Researcher: How does a small helical binder grip a site where greasy side chains lie among histidines, charges and exposed backbone? The target is a VOC domain-containing protein.

Target sequence: MPELQRFHLAMPVHDLAAARAFYGELLGCPEGRSADHWVDFDLFGHQFVAHLDTNHPGPAGLTNEVDGDAVPVPHFGVLLTPDAWAELAERLTAAGTSFVIEPHTRFVGEVGEQSTMFLHDPSGNALEFKAFADDAQVFAH

Starting binder: SKEQYIAFFLEPAGNFYQAARGFERSYLENKDSKDDPELIQWYKEAAEMMYESHRIALENVEALLAS

The two are predicted to dock like this:
């Protein structure tokens, strides 16, 4: 596998304390730098800024339409190793997480086996966590 | 498989581009407002970050295809 680059991601949030509880506590993502209106997280190796957006309509008000007049709703796919995915799925399930797509594995025991789960953060932003059966260390460092 | 990783990165490439367009629209719609200049400037910076991540996702696909 070639060395792949990590992303630098921006996420509008309605409440920084809720973002810290979700990304920092529940997902276990380390914080980086912060200010009054934003916090950096290490999102499984990706650089991720959660920035307070006072125009945010709240989690129920988000749309997925970019061409609409609503706040952007980024859909982030994060690739994990199978072990990291399973550990996260267990933690989220034990915490009583409300999933959009519950943790599951397709093509079990077959070529193309893959695991996925899909949830919203407290501001309604969409996160997908995926793993493939290959034990691939695909990102630098 | 390599094909699974390629398919995986193509989806966020599109999502990052759409997010960048959304942030850019938010900037342009608000650039003359005095209500929250820090937030308005952040919309511009967030658009640039998401355009960069769109390019990175495509570069990852190119690296996989070349391997």
């Amino acid at each position: 596998m070639p060395e792949l680059q990590r992303f630098h991601l921006a996420m509008p949030v309605h409440d920084l304390a809720a973002a810290r509880a979700f990304y920092g506590e529940l997902l276990g993502c380390p914080e980086g730098r912060s200010a009054d209106h934003w916090v950096d997280f290490d999102l499984f190796g990706h650089q991720f800024v959660a920035h307070l957006d006072t125009n945010h309509p709240g989690p129920a008000g988000l749309t997925n339409e970019v061409d609409g007049d609503a706040v952007p709703v980024p859909h982030f796919g994060v690739l994990l190793t199978p072990d990291a995915w399973a550990e996260l799925a267990e933690r989220l399930t034990a915490a009583g997480t409300s999933f959009v797509i519950e943790p599951h594995t397709r093509f079990v025991g077959e070529v193309g086996e893959q695991s996925t789960m899909f949830l919203h953060d407290p501001s309604g932003n969409a996160l997908e966590f995926k793993a493939f059966a290959d034990d691939a260390q695909v990102f630098a460092h | 498989s390599k094909e699974q990783y390629i398919a995986f990165f193509l989806e966020p490439a599109g999502n990052f581009y759409q997010a960048a367009r959304g942030f850019e629209r938010s900037y342009l719609e608000n650039k003359d407002s005095k209500d929250d200049p820090e937030l308005i400037q952040w919309y511009k910076e967030a658009a640039e970050m998401m355009y960069e991540s769109h390019r990175i996702a495509l570069e990852n696909v190119e690296a996989l295809l070349a391997s």

Modeller: It has to cover the nonpolar patches of the target's strands and loops while leaving buried polar groups with partners. All structures and effects here are computed, from a model's assessment of the interface, and none is measured.

Researcher: Each step makes substitutions in the template, the best binder so far. Tighter or looser binding after phenylalanine 23 to tyrosine?

Modeller: Neither, really, in the prediction. The first-helix ring still rests on target Ala10 and Pro12, and its new hydroxyl hydrogen-bonds to the Ala10 backbone without evident benefit. The template keeps Phe23.

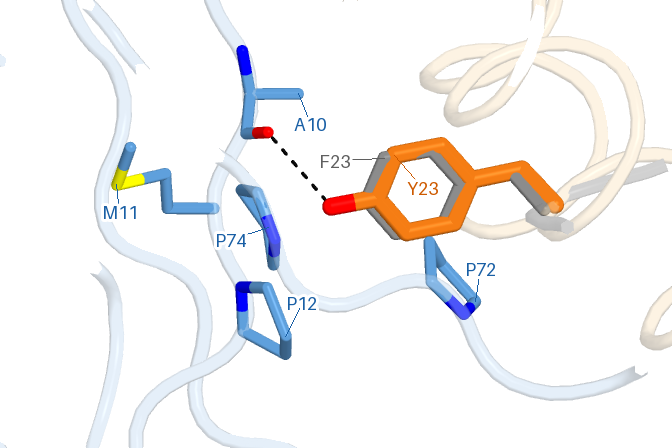
Phenylalanine 23 to tyrosine near target Ala10 and Pro12, with the old side chain gray, the new one orange and target residues blue. Here and below, any dashes link polar atoms that lie close in one sampled model; the text follows the consensus of the predictions, so the two can differ.

Researcher: Is isoleucine 56 to glutamine, in the second helix, an upgrade or a downgrade?

Modeller: A predicted downgrade. Both residues lie against target Gln5 and Phe7, but a polar amide probably suits that aromatic ring less well. Binder Leu64 also loses target Met1. Ile56 stays.

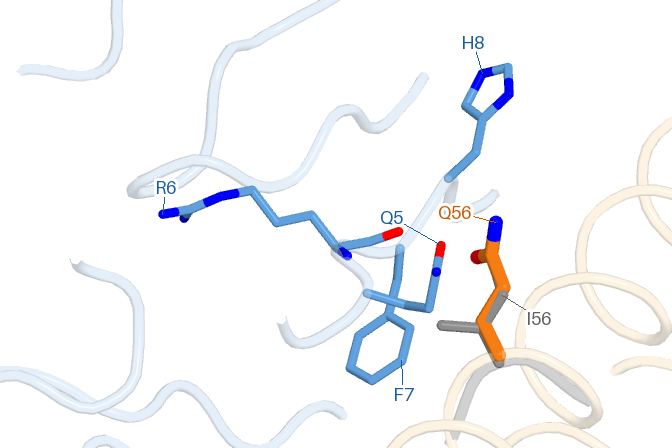
Isoleucine 56 to glutamine beside target Gln5 and Phe7.

Researcher: In which direction does glutamate 38 to glutamine push binding?

Modeller: Nowhere; predicted binding stays put. This second-helix residue trades a hydrogen bond with target His37 for one with His51, apparently an even exchange. The template is unchanged.

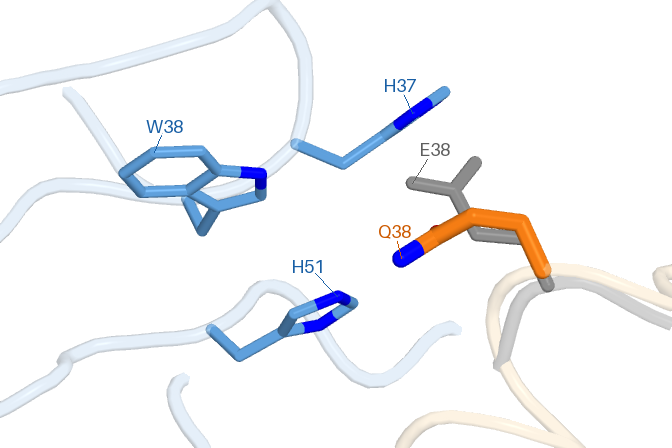
Glutamate 38 to glutamine near target His37 and His51.

Researcher: Tighter or looser with phenylalanine 9 to tyrosine, asparagine 15 to phenylalanine and methionine 50 to histidine together?

Modeller: Tighter, as modelled, and this becomes the template. In the first helix, Tyr9 keeps target Leu4 and exchanges Phe7 and Phe139 for Met1 and Leu79. Phe15 gives up hydrogen bonds to target His75 but spreads across Met11, Pro74, His75 and Phe76. In the second helix, His50 still covers target Leu9 and Ala10 and adds a hydrogen bond to the Ala10 backbone. More nonpolar burial and a satisfied backbone group could both help, but the credit is shared.

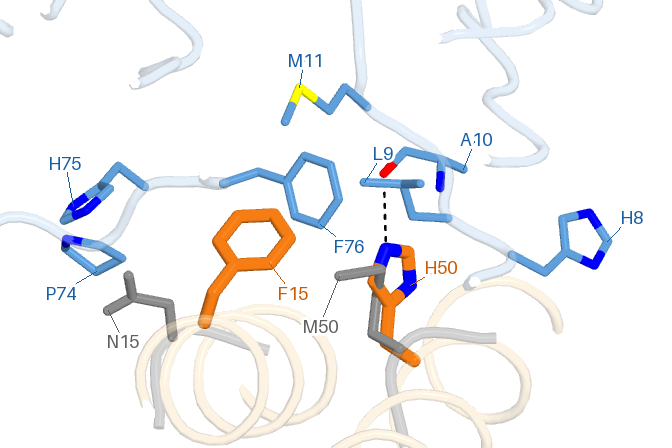
Asparagine 15 to phenylalanine and methionine 50 to histidine, with target Leu9, Ala10, Met11, His75 and Phe76.

Researcher: Upgrade or downgrade for phenylalanine 8 to valine?

Modeller: A computed upgrade, and Val8 joins the template. This first-helix position keeps target Lys130 and Phe132 while losing Gly77, Val78 and Leu79, so the contacts don't explain the gain. Perhaps phenylalanine fits awkwardly beside the lysine.

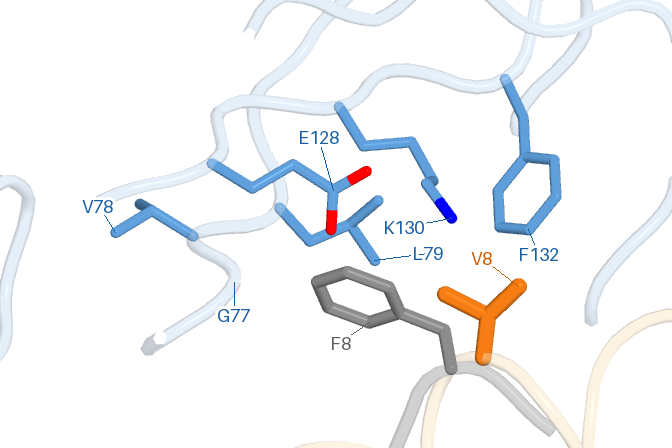
Phenylalanine 8 to valine near target Leu79, Lys130 and Phe132.

Researcher: Which way does binding move with glutamine 4 to methionine, methionine 49 to phenylalanine, glutamate 59 to arginine and alanine 63 to valine?

Modeller: Sharply downward in the prediction, so none is kept. Met4 finds target Phe132 and Val138, where glutamine has no stable partner in this template. Along the second helix, though, Phe49 holds target His8 and Leu9 but loses Ala10, Arg59 drops the hydrogen bond to target Gln5, and Val63 leaves target Pro2. Any of these could contribute.

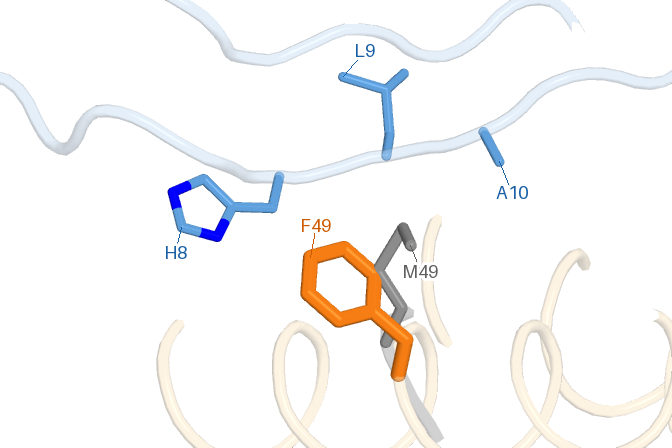
Methionine 49 to phenylalanine beside target His8, Leu9 and Ala10.

Researcher: Tighter or looser after tryptophan 42 to glutamate?

Modeller: Much looser, by prediction. The second-helix tryptophan covers target Pro12 and His51. Glutamate hydrogen-bonds to His51 but loses Pro12, and binder Leu39 and Tyr43 lose contacts with target Asp53. A small charged group seems a poor replacement for a broad ring. Trp42 stays.

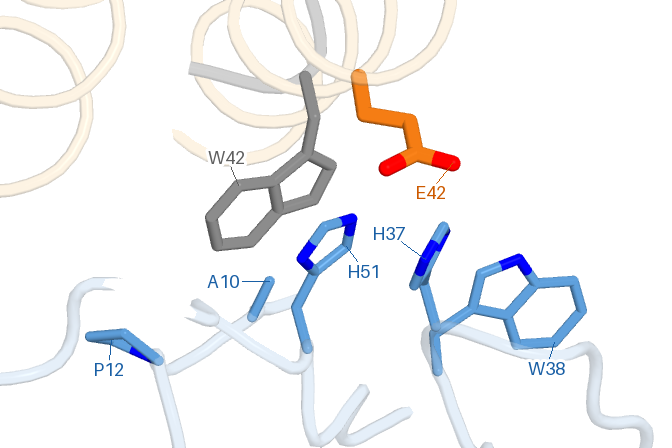
Tryptophan 42 to glutamate near target Pro12 and His51.

Researcher: Is glutamate 11 to proline an upgrade or a downgrade?

Modeller: A large predicted downgrade, and it is dropped. Glu11 sits near the like charge of target Glu128 but forms a salt bridge with Lys130. Proline loses that bridge and only grazes target His75. Lacking a backbone NH, it may also distort the first helix.

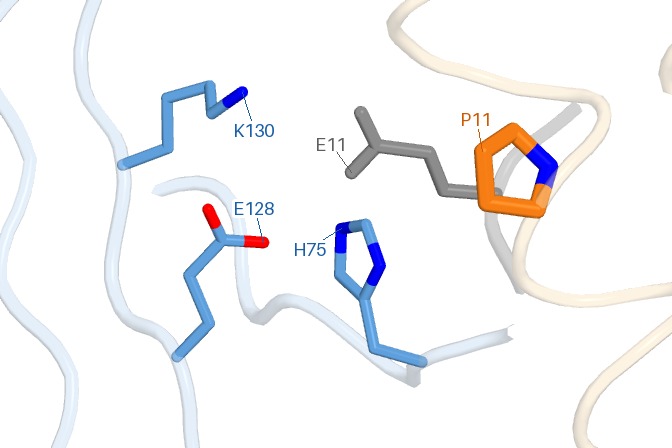
Glutamate 11 to proline near target His75, Glu128 and Lys130.

Researcher: Where does binding go with tyrosine 9 to phenylalanine, phenylalanine 15 to asparagine and histidine 50 to methionine?

Modeller: Downward, as computed. Phe9 trades target Leu79 for Phe7 and Phe139, Asn15 retreats to target His75 alone, and Met50 loses the backbone bond to target Ala10. The template keeps the earlier trio, whose joint advantage holds alongside Val8.

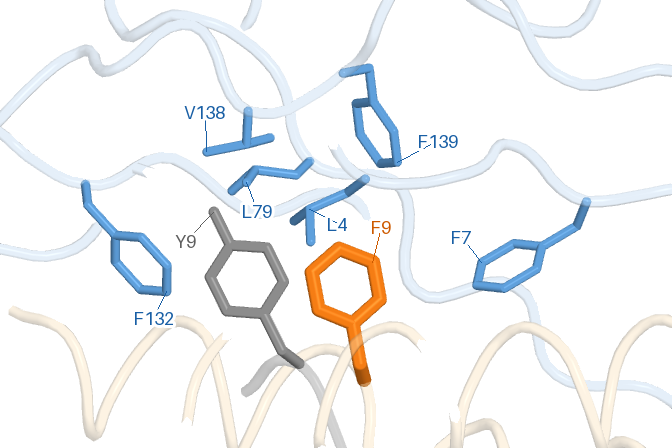
Tyrosine 9 to phenylalanine among target Leu4, Phe7, Leu79 and Phe139.

Researcher: Tighter or looser after tryptophan 42 to isoleucine?

Modeller: Looser, the model predicts, so it isn't adopted. Isoleucine keeps target His51, but both it and binder Phe23 lose target Pro12. Being nonpolar is apparently not enough here.

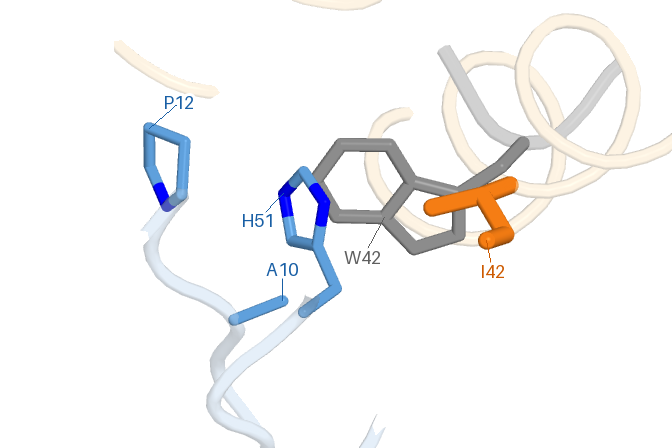
Tryptophan 42 to isoleucine near target Pro12 and His51.

Researcher: Upgrade or downgrade for glycine 22 to arginine, tryptophan 42 to isoleucine, histidine 50 to tyrosine and isoleucine 56 to leucine?

Modeller: A severe predicted downgrade, and the set is discarded. Gly22 has no regular target partner, whereas the other original residues all touch the target. The variant can't be placed reliably, so there are no new contacts to interpret. Ile42 is unfavorable alone, but the others' share is unknown.

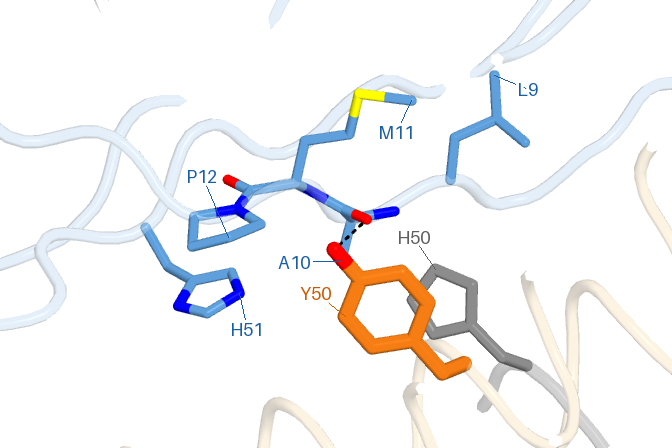
Histidine 50 to tyrosine near target Leu9 and Ala10.

Researcher: In which direction does tryptophan 42 to methionine push binding?

Modeller: Downward in the model, leaving the template as it is. Methionine also touches target His51 without reaching Pro12, and binder His50 loses its nonpolar contact with target Ala10. All the replacements suggest that the size and flat face of tryptophan matter.

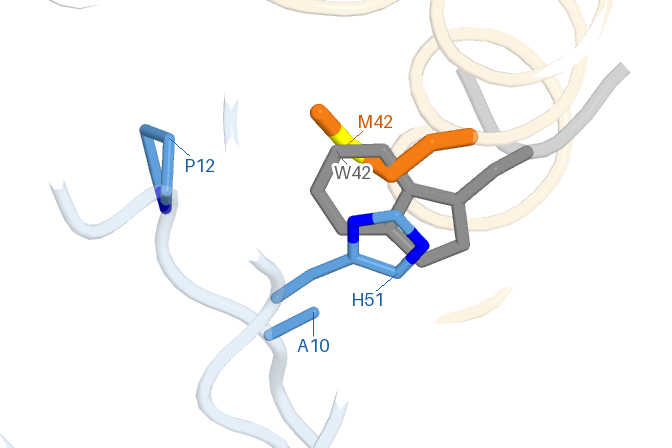
Tryptophan 42 to methionine near target Ala10, Pro12 and His51.

Researcher: Tighter or looser after tyrosine 9 to arginine?

Modeller: Far looser, as predicted, and Tyr9 stays. Tyrosine nestles against target Leu4 and Leu79, while the arginine variant has no trustworthy bound arrangement. Burying a charge among leucines is a plausible cost.

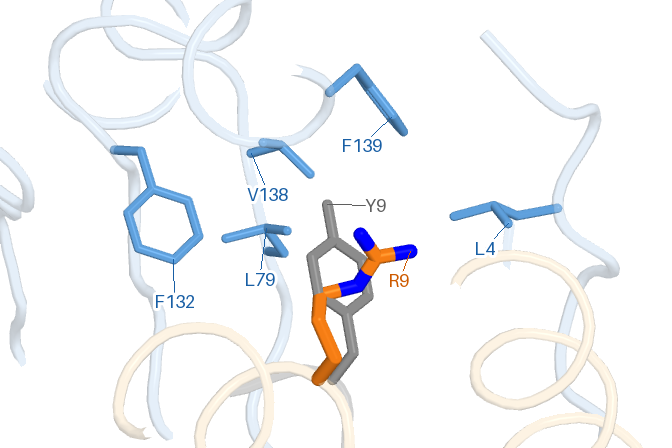
Tyrosine 9 to arginine, laid onto the earlier design's pose, near target Leu4 and Leu79.

Researcher: Upgrade or downgrade for glutamate 38 to tyrosine, tyrosine 43 to arginine and asparagine 60 to glutamine?

Modeller: A steep computed downgrade, so none survives. Tyr38 engages target His37 and His51, where glutamate only skims His37. Arg43 replaces hydrogen bonds to target Asp53 and Asn55 with a salt bridge to Asp53. Gln60 still hydrogen-bonds to target Gln5 but loses its backbone and Leu4. The binder shifts, pulling its Tyr9 off target Leu4 and Leu79, which may outweigh the new pairings.

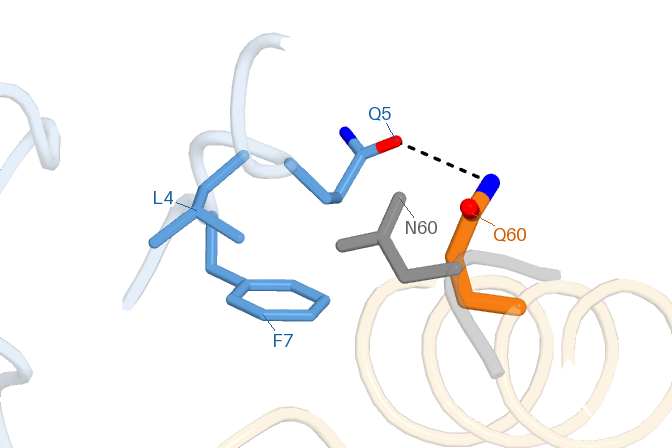
Asparagine 60 to glutamine beside target Leu4, Gln5 and Phe7.

Researcher: Which way with phenylalanine 16 to methionine, leucine 39 to methionine and leucine 64 to alanine?

Modeller: Predicted binding falls a long way, and the template stands. Met39 extends from target Asp53 to Leu52 and Thr54. But Met16 loses target Leu9 while keeping Phe7 and Phe76, and Ala64, near the binder's end, loses target Leu4 and scarcely reaches Pro2. Thinner nonpolar cover is a likely cause, though no substitution is isolated.

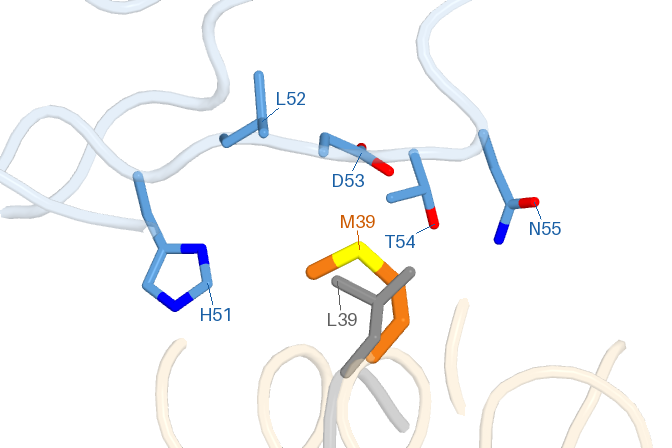
Leucine 39 to methionine near target Leu52, Asp53 and Thr54.

Researcher: Tighter or looser with valine 8 to histidine, phenylalanine 23 to tyrosine, serine 26 to lysine and alanine 66 to asparagine?

Modeller: Tighter in the prediction, and all enter the template. His8 keeps target Lys130 and Phe132, adds Val78 and Leu79, and hydrogen-bonds to Lys130. Tyr23 only brushes target Ala10, Met11 and Pro12, where phenylalanine rests on Pro12. Positions 26 and 66 have no lasting target contact before or after. A compact polar ring may suit the lysine better than phenylalanine does and cover more than valine, but His8 isn't tested alone.

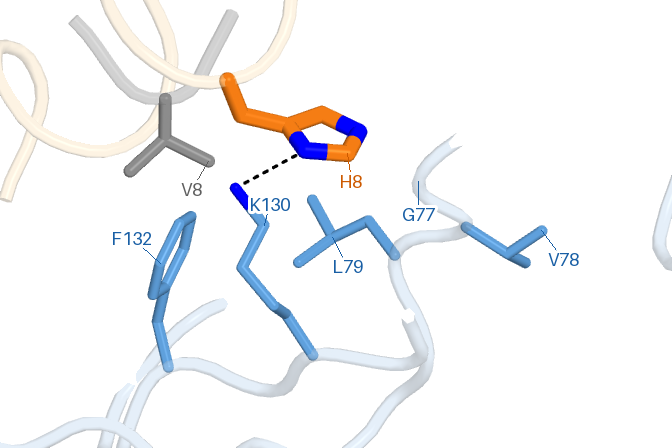
Valine 8 to histidine among target Val78, Leu79, Lys130 and Phe132.

Researcher: Is proline 12 to methionine an upgrade or a downgrade?

Modeller: Neither; a sideways move by prediction, so Pro12 stays. Methionine reaches from the first helix beyond target Phe7 to Phe76 and Gly77. Meanwhile binder His8 loses target Val78 and binder Phe15 loses target Leu9, perhaps cancelling the gain.

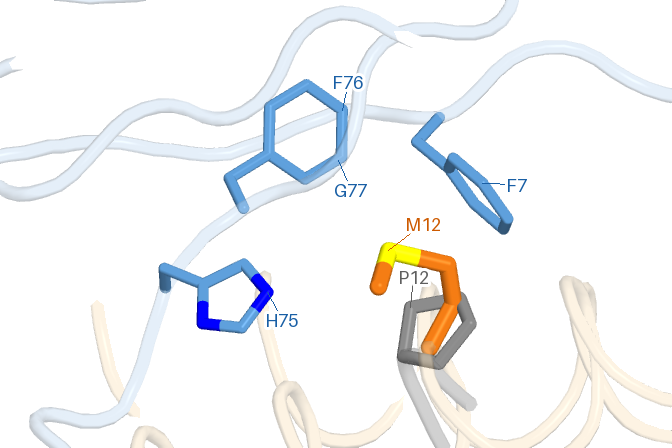
Proline 12 to methionine near target Phe7, Phe76 and Gly77.

Researcher: In which direction does glutamine 4 to histidine push binding?

Modeller: Downward, as modelled, and Gln4 remains. In this template it hydrogen-bonds to the backbone of target Gly112 and Glu113 and touches Phe132. Histidine merely grazes target Val111; its stiffer ring probably can't match the amide's geometry.

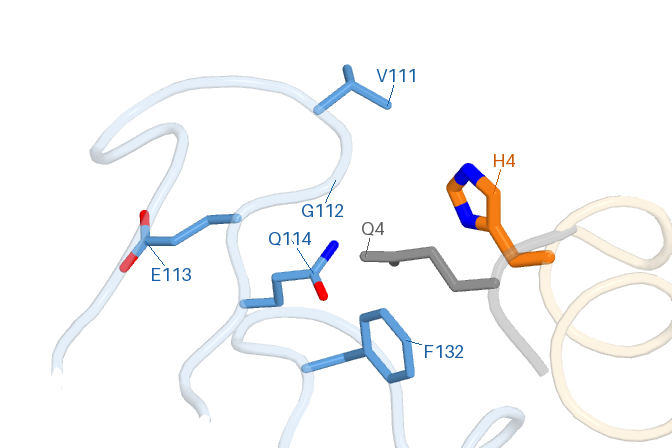
Glutamine 4 to histidine near target Val111, Gly112, Glu113 and Phe132.

Researcher: Tighter or looser after tyrosine 9 to phenylalanine alone?

Modeller: Much looser, the prediction says, so Tyr9 is kept. Both rings contact target Leu4 and Phe7. Binder His8 loses target Val78 and binder Phe15 loses target Leu9, but that also happens with Met12 at no net cost. The contacts don't explain why the hydroxyl matters so much.

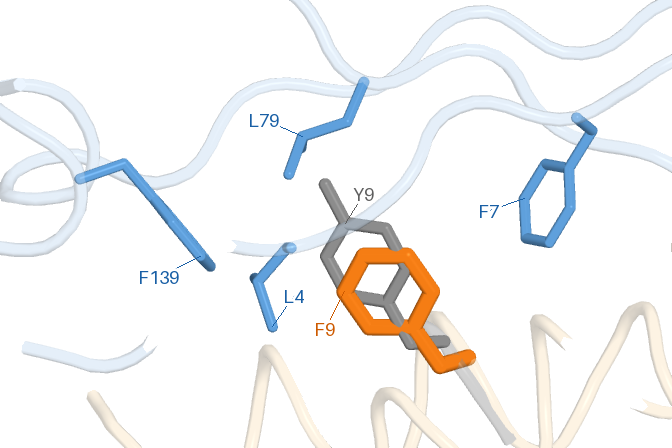
Tyrosine 9 to phenylalanine near target Leu4 and Phe7.

Researcher: Which design comes out best overall?

Modeller: The template carrying His8, Tyr9, Phe15, Tyr23, Lys26, His50 and Asn66. It is predicted to bind far better than the start, with a confidently modelled interface.

Final binder: SKEQYIAHYLEPAGFFYQAARGYERKYLENKDSKDDPELIQWYKEAAEMHYESHRIALENVEALLNS

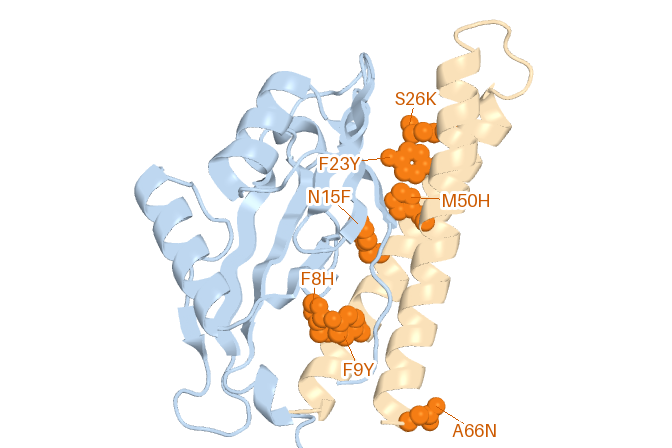
The final complex, with the target pale blue, the binder pale orange and side chains that differ from the start as orange spheres.

Researcher: What does this target want from a binder?

Modeller: The predictions favor aromatic and nonpolar cover with well-placed polar groups. In the first helix, single substitutions support tyrosine specifically at 9, against target Leu4 and Phe7, glutamine at 4 for the target's loop backbone, and glutamate over proline at 11, beside target Lys130. In the second, they support tryptophan at 42, on target His51, and nonpolar isoleucine at 56, on target Phe7.

Support for other positions comes only from grouped substitutions: binder His8 by target Lys130, Phe15 and Phe16 over target Leu9 and Phe76, His50 at the backbone of target Ala10, Asn60 at that of target Gln5, and Leu64 on target Leu4.

The predictions argue against shrinking Trp42, placing a charge at 9 or 42, or putting proline at 11. Nor do they reward every added contact: an extra hydrogen bond at 23 or a longer side chain at 12 leaves predicted binding about where it is.